Scientist: The target is a putative restriction endonuclease domain-containing protein from unclassified Alphaproteobacteria, with this sequence: MNAPLDLKLRKPEFLRWVQEREGRYELKGGIVTVQAGTTRGHAIICARFLSEILGQLDRNAWEACIADLGVEIGETVRYPDVLVESAGRDGRDLSTSEPALLVEVLSPSSVGTDMTEKPAEYAMLPTLKAYIVASQEEPIVWIWSRGQPQGGAVGEMPQQPLEIAGRDGIIEVPDLGLALSLSEIYRSIGTQ

The starting nanobody, numbered sequentially along its chain, is: QVQLQESGGGLVQAGGSLRLSCAASGNIKSLLIMGWYRQAPGKEREFVAAILKSGLTNYADSVKGRFTISRDNAKNTVYLQMNSLKPEDTAVYYCASGFLTYWGQGTQVTVSS

Predicted complex (target, then binder):
């Protein structure tokens, strides 16, 4: 089902609206958009990211979850594939404004405009320590890591990501205690 | 370091066709994603088409059905076949690779009415 291009909702309306419908949607500046379906490869890589994160994360401090929790940025609501946020939040919430880590697995539909928009949007979230985009097809990821705080000010997210390629690659998010191995994420995918 | 060199631009009448090429050299591990963007005078650079190493593609709505992106992985070259050109397609066309990390110098496409 296609969302109308002229459907405009405020964030609370959107969060309720999406609960009543089949399909995947996001809110971009108050305009509802329909998201493409996903593949087996996408699902497997998402699951492996979640598994590796949960195996290393301090679960007294942090919680990881999947794409059903919205991330609010101004009048935009996104549904990244995996997110980490501080533990102890209300389980009834439909969204968060304070993620610490976001992971998205690249699909053909996300190549293009989303490649510039999403990193810029997520950079506005002061709690975000890292944003990871992963290939479905080969062991390659891109990571934007927030710099260290300066004089009490939140560190800056870089405009360009670090590219980590090859099965020997390690994704490091030290503030969360994470060292994620591409050999584990991409096991049996993109044979080298 | 990736170097990208576009070619194939020029002047064409509305309804005509052009084929753009982008040859890549340097660290080819960064060529998983290759694409075309364009910038008309006084406007921001906008997405046109992209292709993954696997051959999967994505197109801007404004060019679907008229433009076709393809790649030759052996030559590290991506192509944009532009058919049924309109004056609105007039722009400098840029090749890009990586996560928009590397850009070519651009090639002018002018479509006269």
């Amino acid at each position: 089902m296609n969302a109308p291009l002229d459907l405009k909702l405020r964030k609370p309306e959107f969060l309720r609206w999406v609960q009543e419908r089949e399909g995947r949607y996001e809110l971009k500046g108050g305009i509802v958009t329909v998201q493409a379906g996903t593949t087996r490869g996408h699902a497997i890589i998402c699951a492996r990211f979640l598994s590796e994160i949960l195996g290393q994360l301090d679960r007294n401090a942090w919680e990881a979850c999947i794409a059903d929790l919205g991330v609010e940025i101004g009048e935009t609501v996104r549904y990244p594939d995996v997110l980490v946020e501080s533990a102890g939040r209300d389980g009834r919430d439909l969204s968060t404004s304070e993620p610490a880590l976001l992971v998205e697995v690249l699909s053909p539909s996300s190549v293009g405009t989303d490649m510039t928009e999403k990193p810029a949007e997520y950079a506005m979230l002061p709690t975000l320590k890292a944003y990871i985009v992963a290939s479905q097809e080969e062991p390659i990821v891109w990571i934007w890591s927030r710099g260290q705080p300066q004089g009490g000010a939140v560190g800056e997210m870089p405009q360009q990501p670090l590219e980590i390629a090859g099965r020997d690659g390690i994704i490091e998010v030290p503030d969360l205690g994470l060292a994620l191995s591409l050999s584990e994420i991409y096991r049996s995918i993109g044979t080298q | 370091q990736v170097q990208l060199q576009e070619s194939g631009g020029g002047l064409v009448q509305a309804g005509g066709s052009l084929r753009l090429s982008c040859a890549a050299s340097g660290n080819i591990k960064s060529l998983l994603i290759m694409g075309w963007y364009r910038q008309a005078p006084g406007k921001e650079r906008e997405f046109v088409a992209a292709i993954l190493k696997s051959g999967l593609t994505n197109y801007a709505d404004s060019v679907k059905g008229r433009f076709t992106i393809s790649r030759d992985n052996a030559k590290n070259t991506v192509y944009l076949q532009m058919n049924s050109l309109k004056p609105e397609d007039t722009a400098v066309y840029y090749c890009a690779s990586g996560f928009l990390t590397y850009w070519g110098q651009g090639t002018q496409v002018t479509v006269s009415s």

Colleague: The structures and the effects on binding are computed rather than measured, so they may be mistaken.

Scientist: What does L52R do in the binder's CDR2?

Colleague: By the model, this mutant is much less likely to bind. Leu52 only grazes the target's Val111 and Glu137, and with arginine there is no reliable placement of the binder. A long, charged side chain may be hard to fit here, even near a glutamate. The starting design remains the baseline.

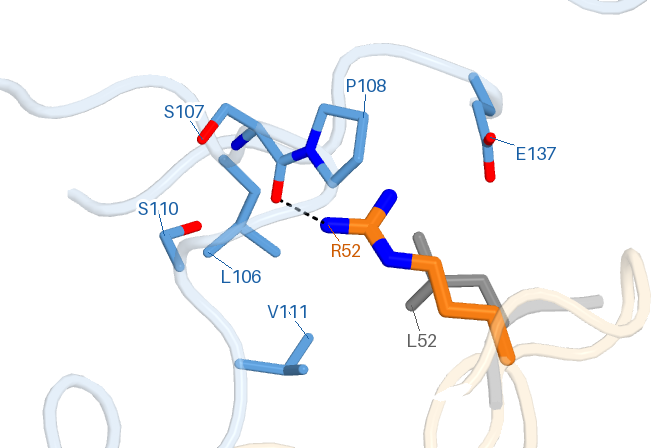
L52R near target Val111 and Glu137, with the old side chain gray, the new one orange and target residues blue. Here and below, any dashes link polar atoms that lie close in one sampled model; the text goes by what most predictions agree on, which may be fewer bonds.

Scientist: How about S54N, in the same loop?

Colleague: Predicted binding becomes far less likely, so serine stays. Ser54 hydrogen-bonds to target Glu137, whereas the mutant has no convincing bound arrangement. Asparagine can also donate hydrogen bonds, but its larger amide may not fit where the short hydroxyl does.

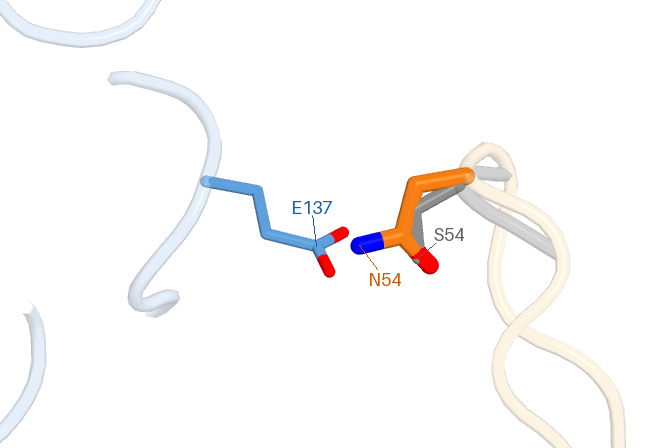
S54N beside target Glu137, with the mutant laid onto the earlier design's pose.

Scientist: What happens with L32Y in CDR1?

Colleague: The model finds it more likely to bind, and it becomes the baseline. Leu32 rests against target Ile140 and Trp142. Tyrosine keeps that packing, extends it to target Ser135 and Glu138, and hydrogen-bonds to Ser135 and Glu137. The binder's Phe99 also gains contact with target Pro161. A ring tipped with a hydroxyl seems to suit this spot, where hydrophobic surface meets polar groups.

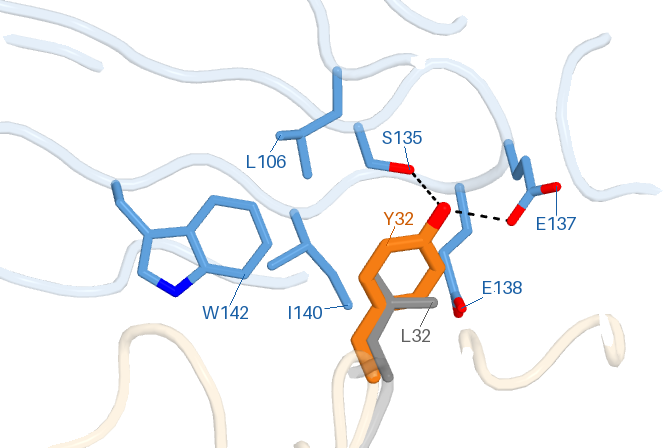
L32Y among target Ser135, Glu137, Glu138, Ile140 and Trp142.

Scientist: And K29F, also in CDR1?

Colleague: This mutant is predicted to be more likely to bind than the baseline. Lys29 has no consistent partner on the target, while phenylalanine lies against target Ile140 and Ala165. The gain plausibly comes from covering more nonpolar surface. Phe29 is carried forward along with Tyr32.

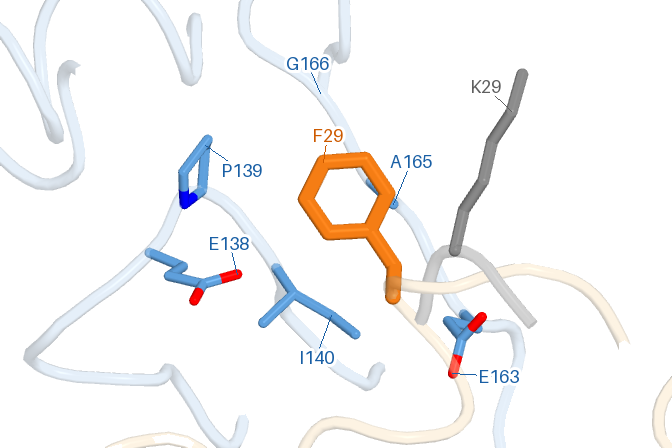
K29F near target Ile140 and Ala165, with the old binder laid onto the new pose.

Scientist: In CDR3, what is the effect of F99A?

Colleague: The modelled chance of binding falls sharply. Phe99 nestles among target Met115, Val133, Trp142 and Trp144, and the alanine mutant cannot be positioned with confidence. A methyl group presumably leaves most of that hydrophobic patch uncovered, so the baseline keeps its phenylalanine.

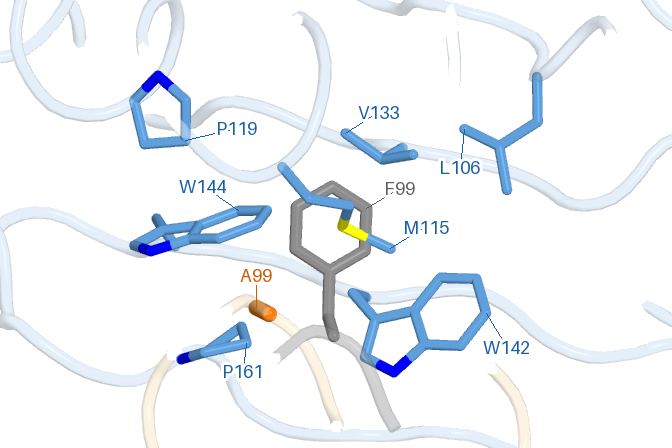
F99A among target Met115, Val133, Trp142 and Trp144.

Scientist: What does L52I do?

Colleague: It is about as likely to bind as the baseline, by the model. Leu52 now packs against target Val111, and isoleucine does the same, although the binder's Asn58 loses contact with target Pro108. This position appears to tolerate a hydrophobic residue of the same size much better than arginine. Leucine is retained.

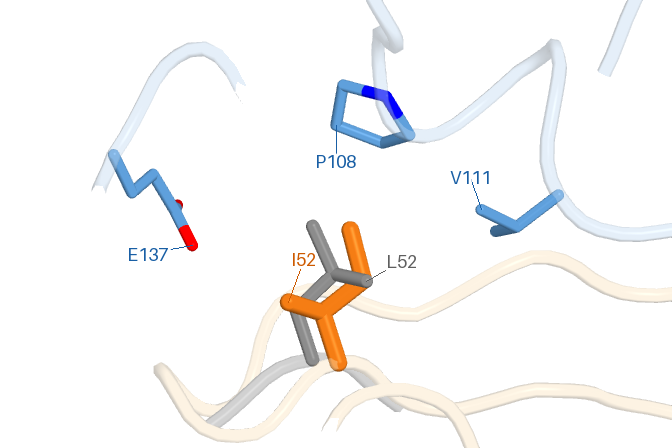
L52I near target Pro108, Val111 and Glu137.

Scientist: How does Y59D fare, at the end of CDR2?

Colleague: The predicted likelihood of binding is essentially unchanged. Neither tyrosine nor aspartate makes lasting contact with the target, which may be why so large a chemical change matters so little. The binder's Asn58 loses its hydrogen bond to the backbone of target Val111, at no evident cost. Tyr59 stays.

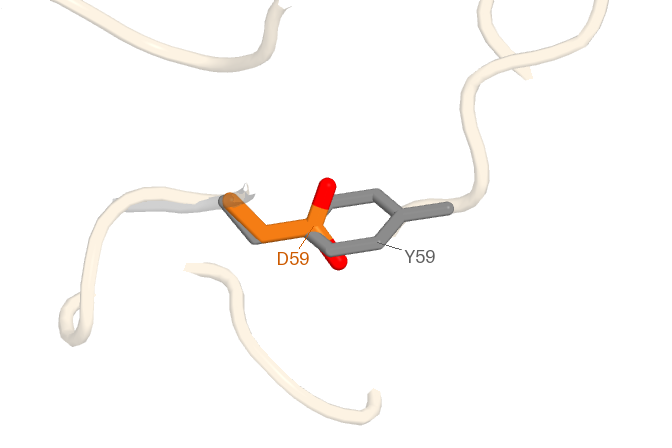
Y59D, with no target residue close enough to be drawn.

Scientist: What about G98A in CDR3?

Colleague: That makes binding less likely in the model. Gly98 just brushes target Met115, while alanine reaches target Trp142. However, the binder's Leu100 loses its packing against Met115, and its Thr101 loses a hydrogen bond to target Gln160. The added methyl may shift the loop, costing more than the new contact brings. Glycine is kept.

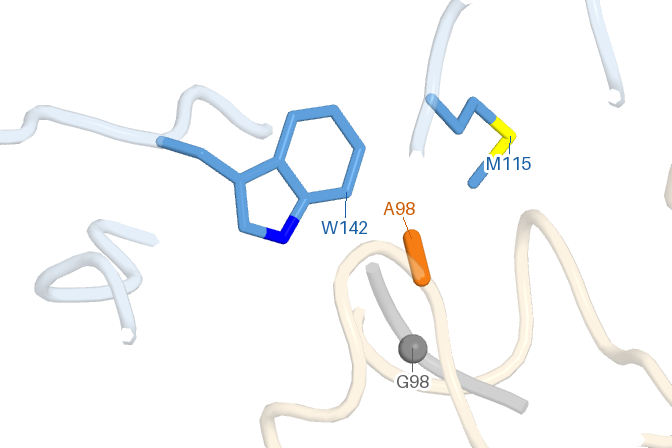
G98A beside target Met115 and Trp142.

Scientist: Back in CDR1, what comes of I33P?

Colleague: The model rates it far less likely to bind, and Ile33 remains. Isoleucine touches target Leu106, Met115 and Trp142. Proline keeps Leu106 but trades the others for Val111. Next door, the binder's Tyr32 loses its packing against target Ser135 and its hydrogen bonds to Ser135 and Glu137. Proline restricts the backbone and has less reach, so it probably disturbs its neighbour as well as covering less of the patch.

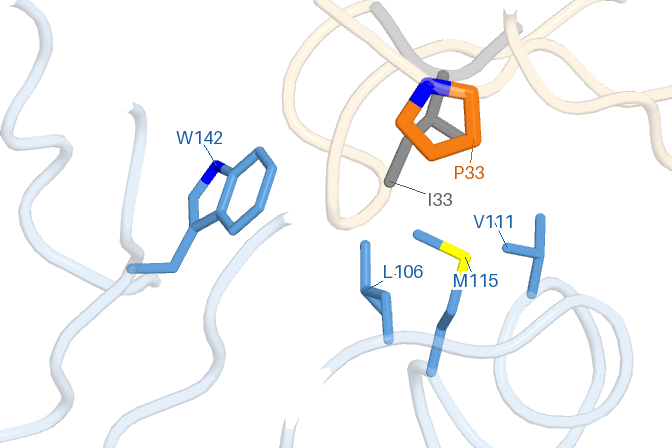
I33P among target Leu106, Val111, Met115 and Trp142.

Scientist: How does Y32W compare with the baseline?

Colleague: It is less likely to bind, according to the prediction. Tryptophan still hydrogen-bonds to target Glu137 but no longer to Ser135, and it contacts Leu106 in place of Ile140. The binder's Ile33 comes away from target Trp142, and its Thr101 loses the bond to target Gln160. New hydrogen bonds, from binder Lys53 to target Thr191 and from binder Asn58 to the backbone of target Met1, do not compensate. The bulkier ring may force the interface to rearrange. Tyrosine stays.

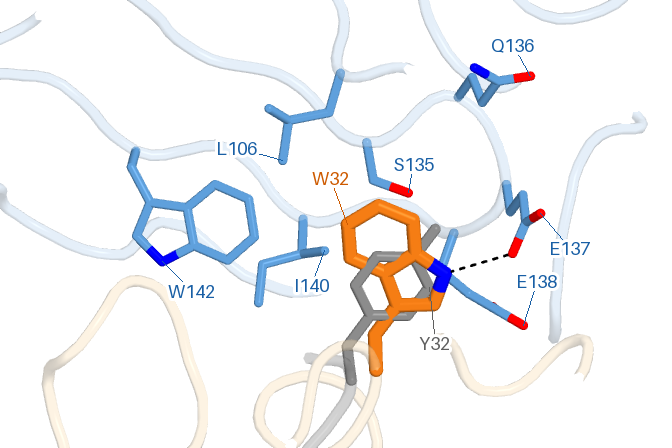
Y32W among target Leu106, Ser135, Glu137, Ile140 and Trp142.

Scientist: And Y32F?

Colleague: Binding is much less likely by the model, so this mutation is set aside. Phenylalanine still lies against target Ser135, Glu138, Ile140 and Trp142, but without the hydroxyl it cannot hydrogen-bond to Ser135 or Glu137. The binder's Leu56 also loses contact with target Pro108. Together with the smaller penalty for tryptophan, which keeps the Glu137 bond, this suggests that the ring needs a hydrogen-bond donor.

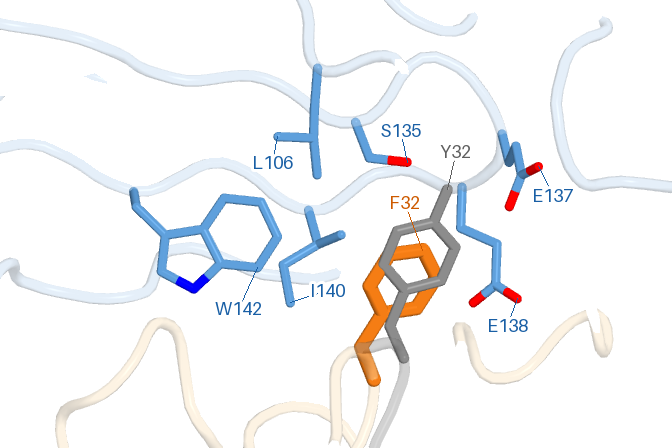
Y32F among target Ser135, Glu137, Glu138, Ile140 and Trp142.

Scientist: What does K53R do in CDR2?

Colleague: The prediction makes this mutant more likely to bind, and Arg53 joins Phe29 and Tyr32 in the baseline. Both lysine and arginine form a salt bridge with target Glu138, and the binder's Thr101 loses its hydrogen bond to target Gln160, so the contacts do not explain the gain. Arginine's broad, flat charged group may simply pair better with the carboxylate.

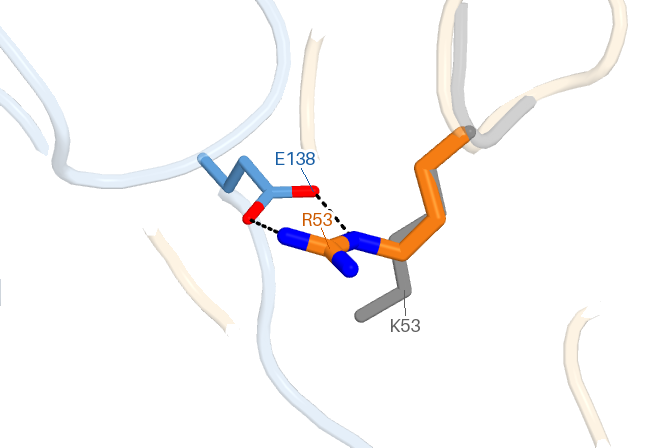
K53R beside target Glu138.

Scientist: What is the result of S30E in CDR1?

Colleague: It lowers the predicted likelihood of binding. Ser30 hydrogen-bonds to target Glu163, whereas glutamate hardly meets that residue, and the binder's Tyr32 loses its packing against target Glu137. Repulsion between the negative charges of Glu30 and Glu163 is a reasonable explanation. Serine is retained.

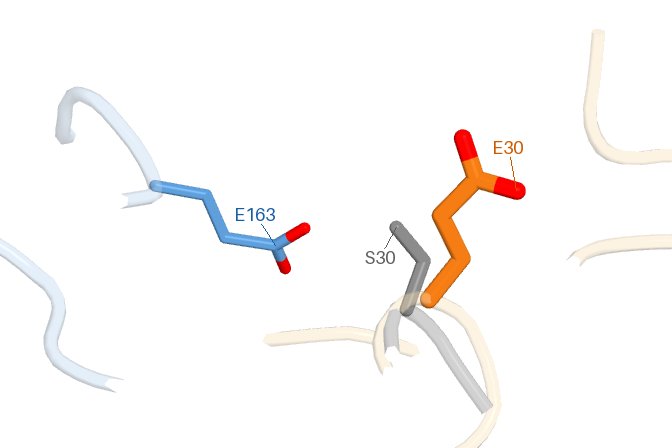
S30E beside target Glu163.

Scientist: How does I33A turn out?

Colleague: This mutant is far less likely to bind, by the model, which gives it no dependable pose. Alanine is probably too short to span target Leu106, Met115 and Trp142 as isoleucine does. Since alanine lacks proline's backbone constraint, the result suggests that the hydrophobic bulk matters in itself. Ile33 stays.

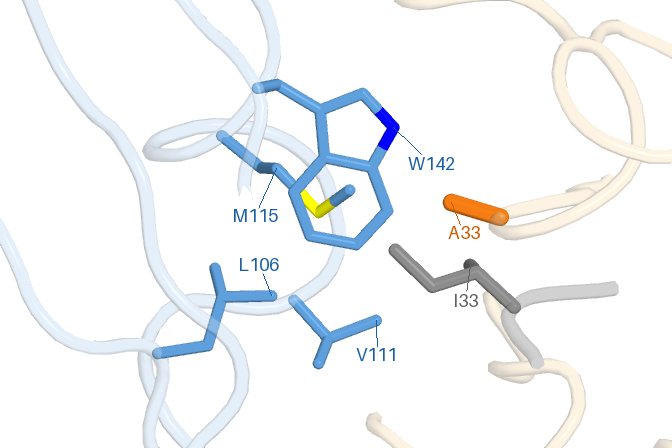
I33A among target Leu106, Met115 and Trp142.

Scientist: What about A50W, at the start of CDR2?

Colleague: Modelled binding becomes much less likely. Ala50 sits against target Val111, and with tryptophan no trustworthy complex emerges. The methyl group may already fill the available space, so that a large ring would hold the proteins apart. The baseline is unchanged.

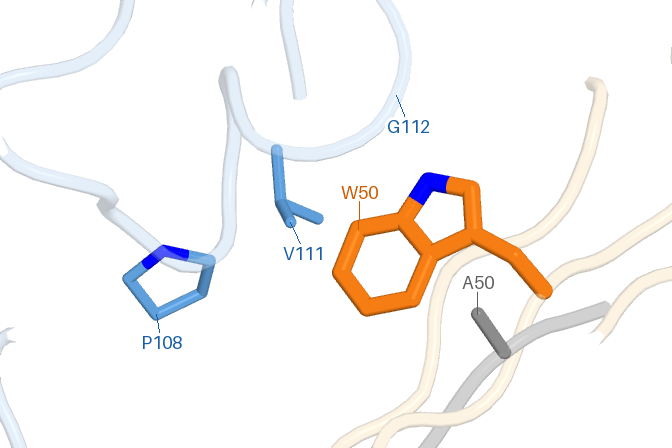
A50W near target Pro108, Val111 and Gly112.

Scientist: What does Y32F do now that the binder carries Arg53?

Colleague: Again the model finds it far less likely to bind, and tyrosine is kept. This time phenylalanine preserves all of tyrosine's packing partners, and the binder's Phe29 even gains contact with target Gln192. The hydrogen bonds to target Ser135 and Glu137 are still lost, which strengthens the inference that the hydroxyl matters.

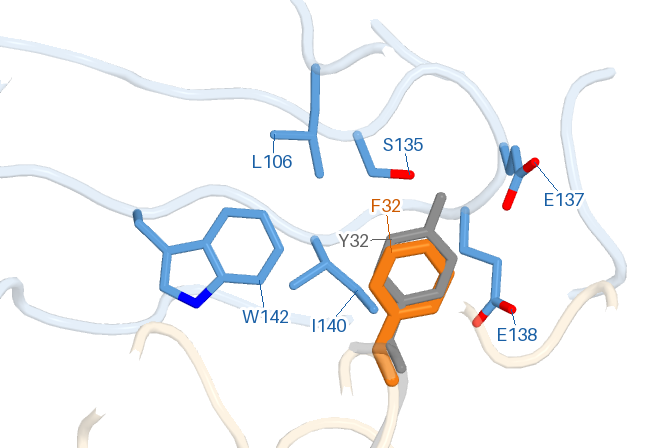
Y32F near target Ser135, Glu137, Ile140 and Trp142.

Scientist: Which design comes out best overall?

Colleague: The one carrying K29F, L32Y and K53R. By the model it is far more likely to bind than the starting nanobody, and its interface is predicted with confidence. Its sequence is: QVQLQESGGGLVQAGGSLRLSCAASGNIFSLYIMGWYRQAPGKEREFVAAILRSGLTNYADSVKGRFTISRDNAKNTVYLQMNSLKPEDTAVYYCASGFLTYWGQGTQVTVSS

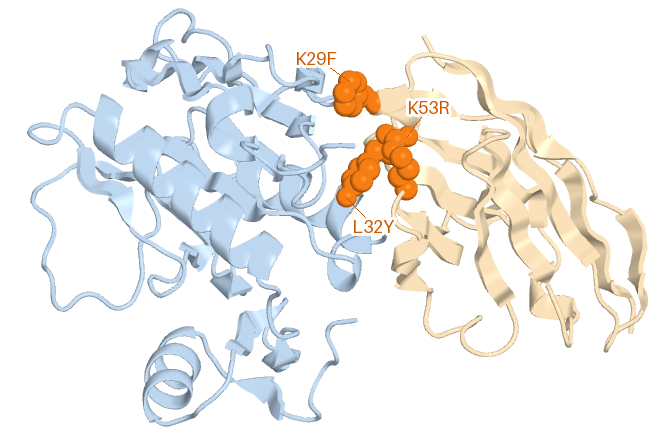
The whole final complex, with the target pale blue, the binder pale orange and the side chains changed by K29F, L32Y and K53R as orange spheres.

Scientist: So what does this target want from a binder?

Colleague: The predictions favor substantial hydrophobic side chains over the target's patch around Met115 and Trp142, supplied by the binder's Ile33 and Phe99, with Phe29 extending the coverage to target Ile140 and Ala165. At binder position 32 they favor tyrosine, whose ring packs while its hydroxyl bonds to target Ser135 and Glu137. The target's acidic residues are best matched by arginine at binder position 53, facing Glu138, and small serines at 30 and 54, facing Glu163 and Glu137 respectively.

They also favor keeping the binder's Ala50 and Gly98 small, with leucine or isoleucine at 52. The changes to avoid are shrinking Ile33 or Phe99, putting proline at 33, swapping Tyr32 for another aromatic residue, adding bulk at 50, 54 or 98, placing arginine at 52, and setting a negative charge opposite target Glu163.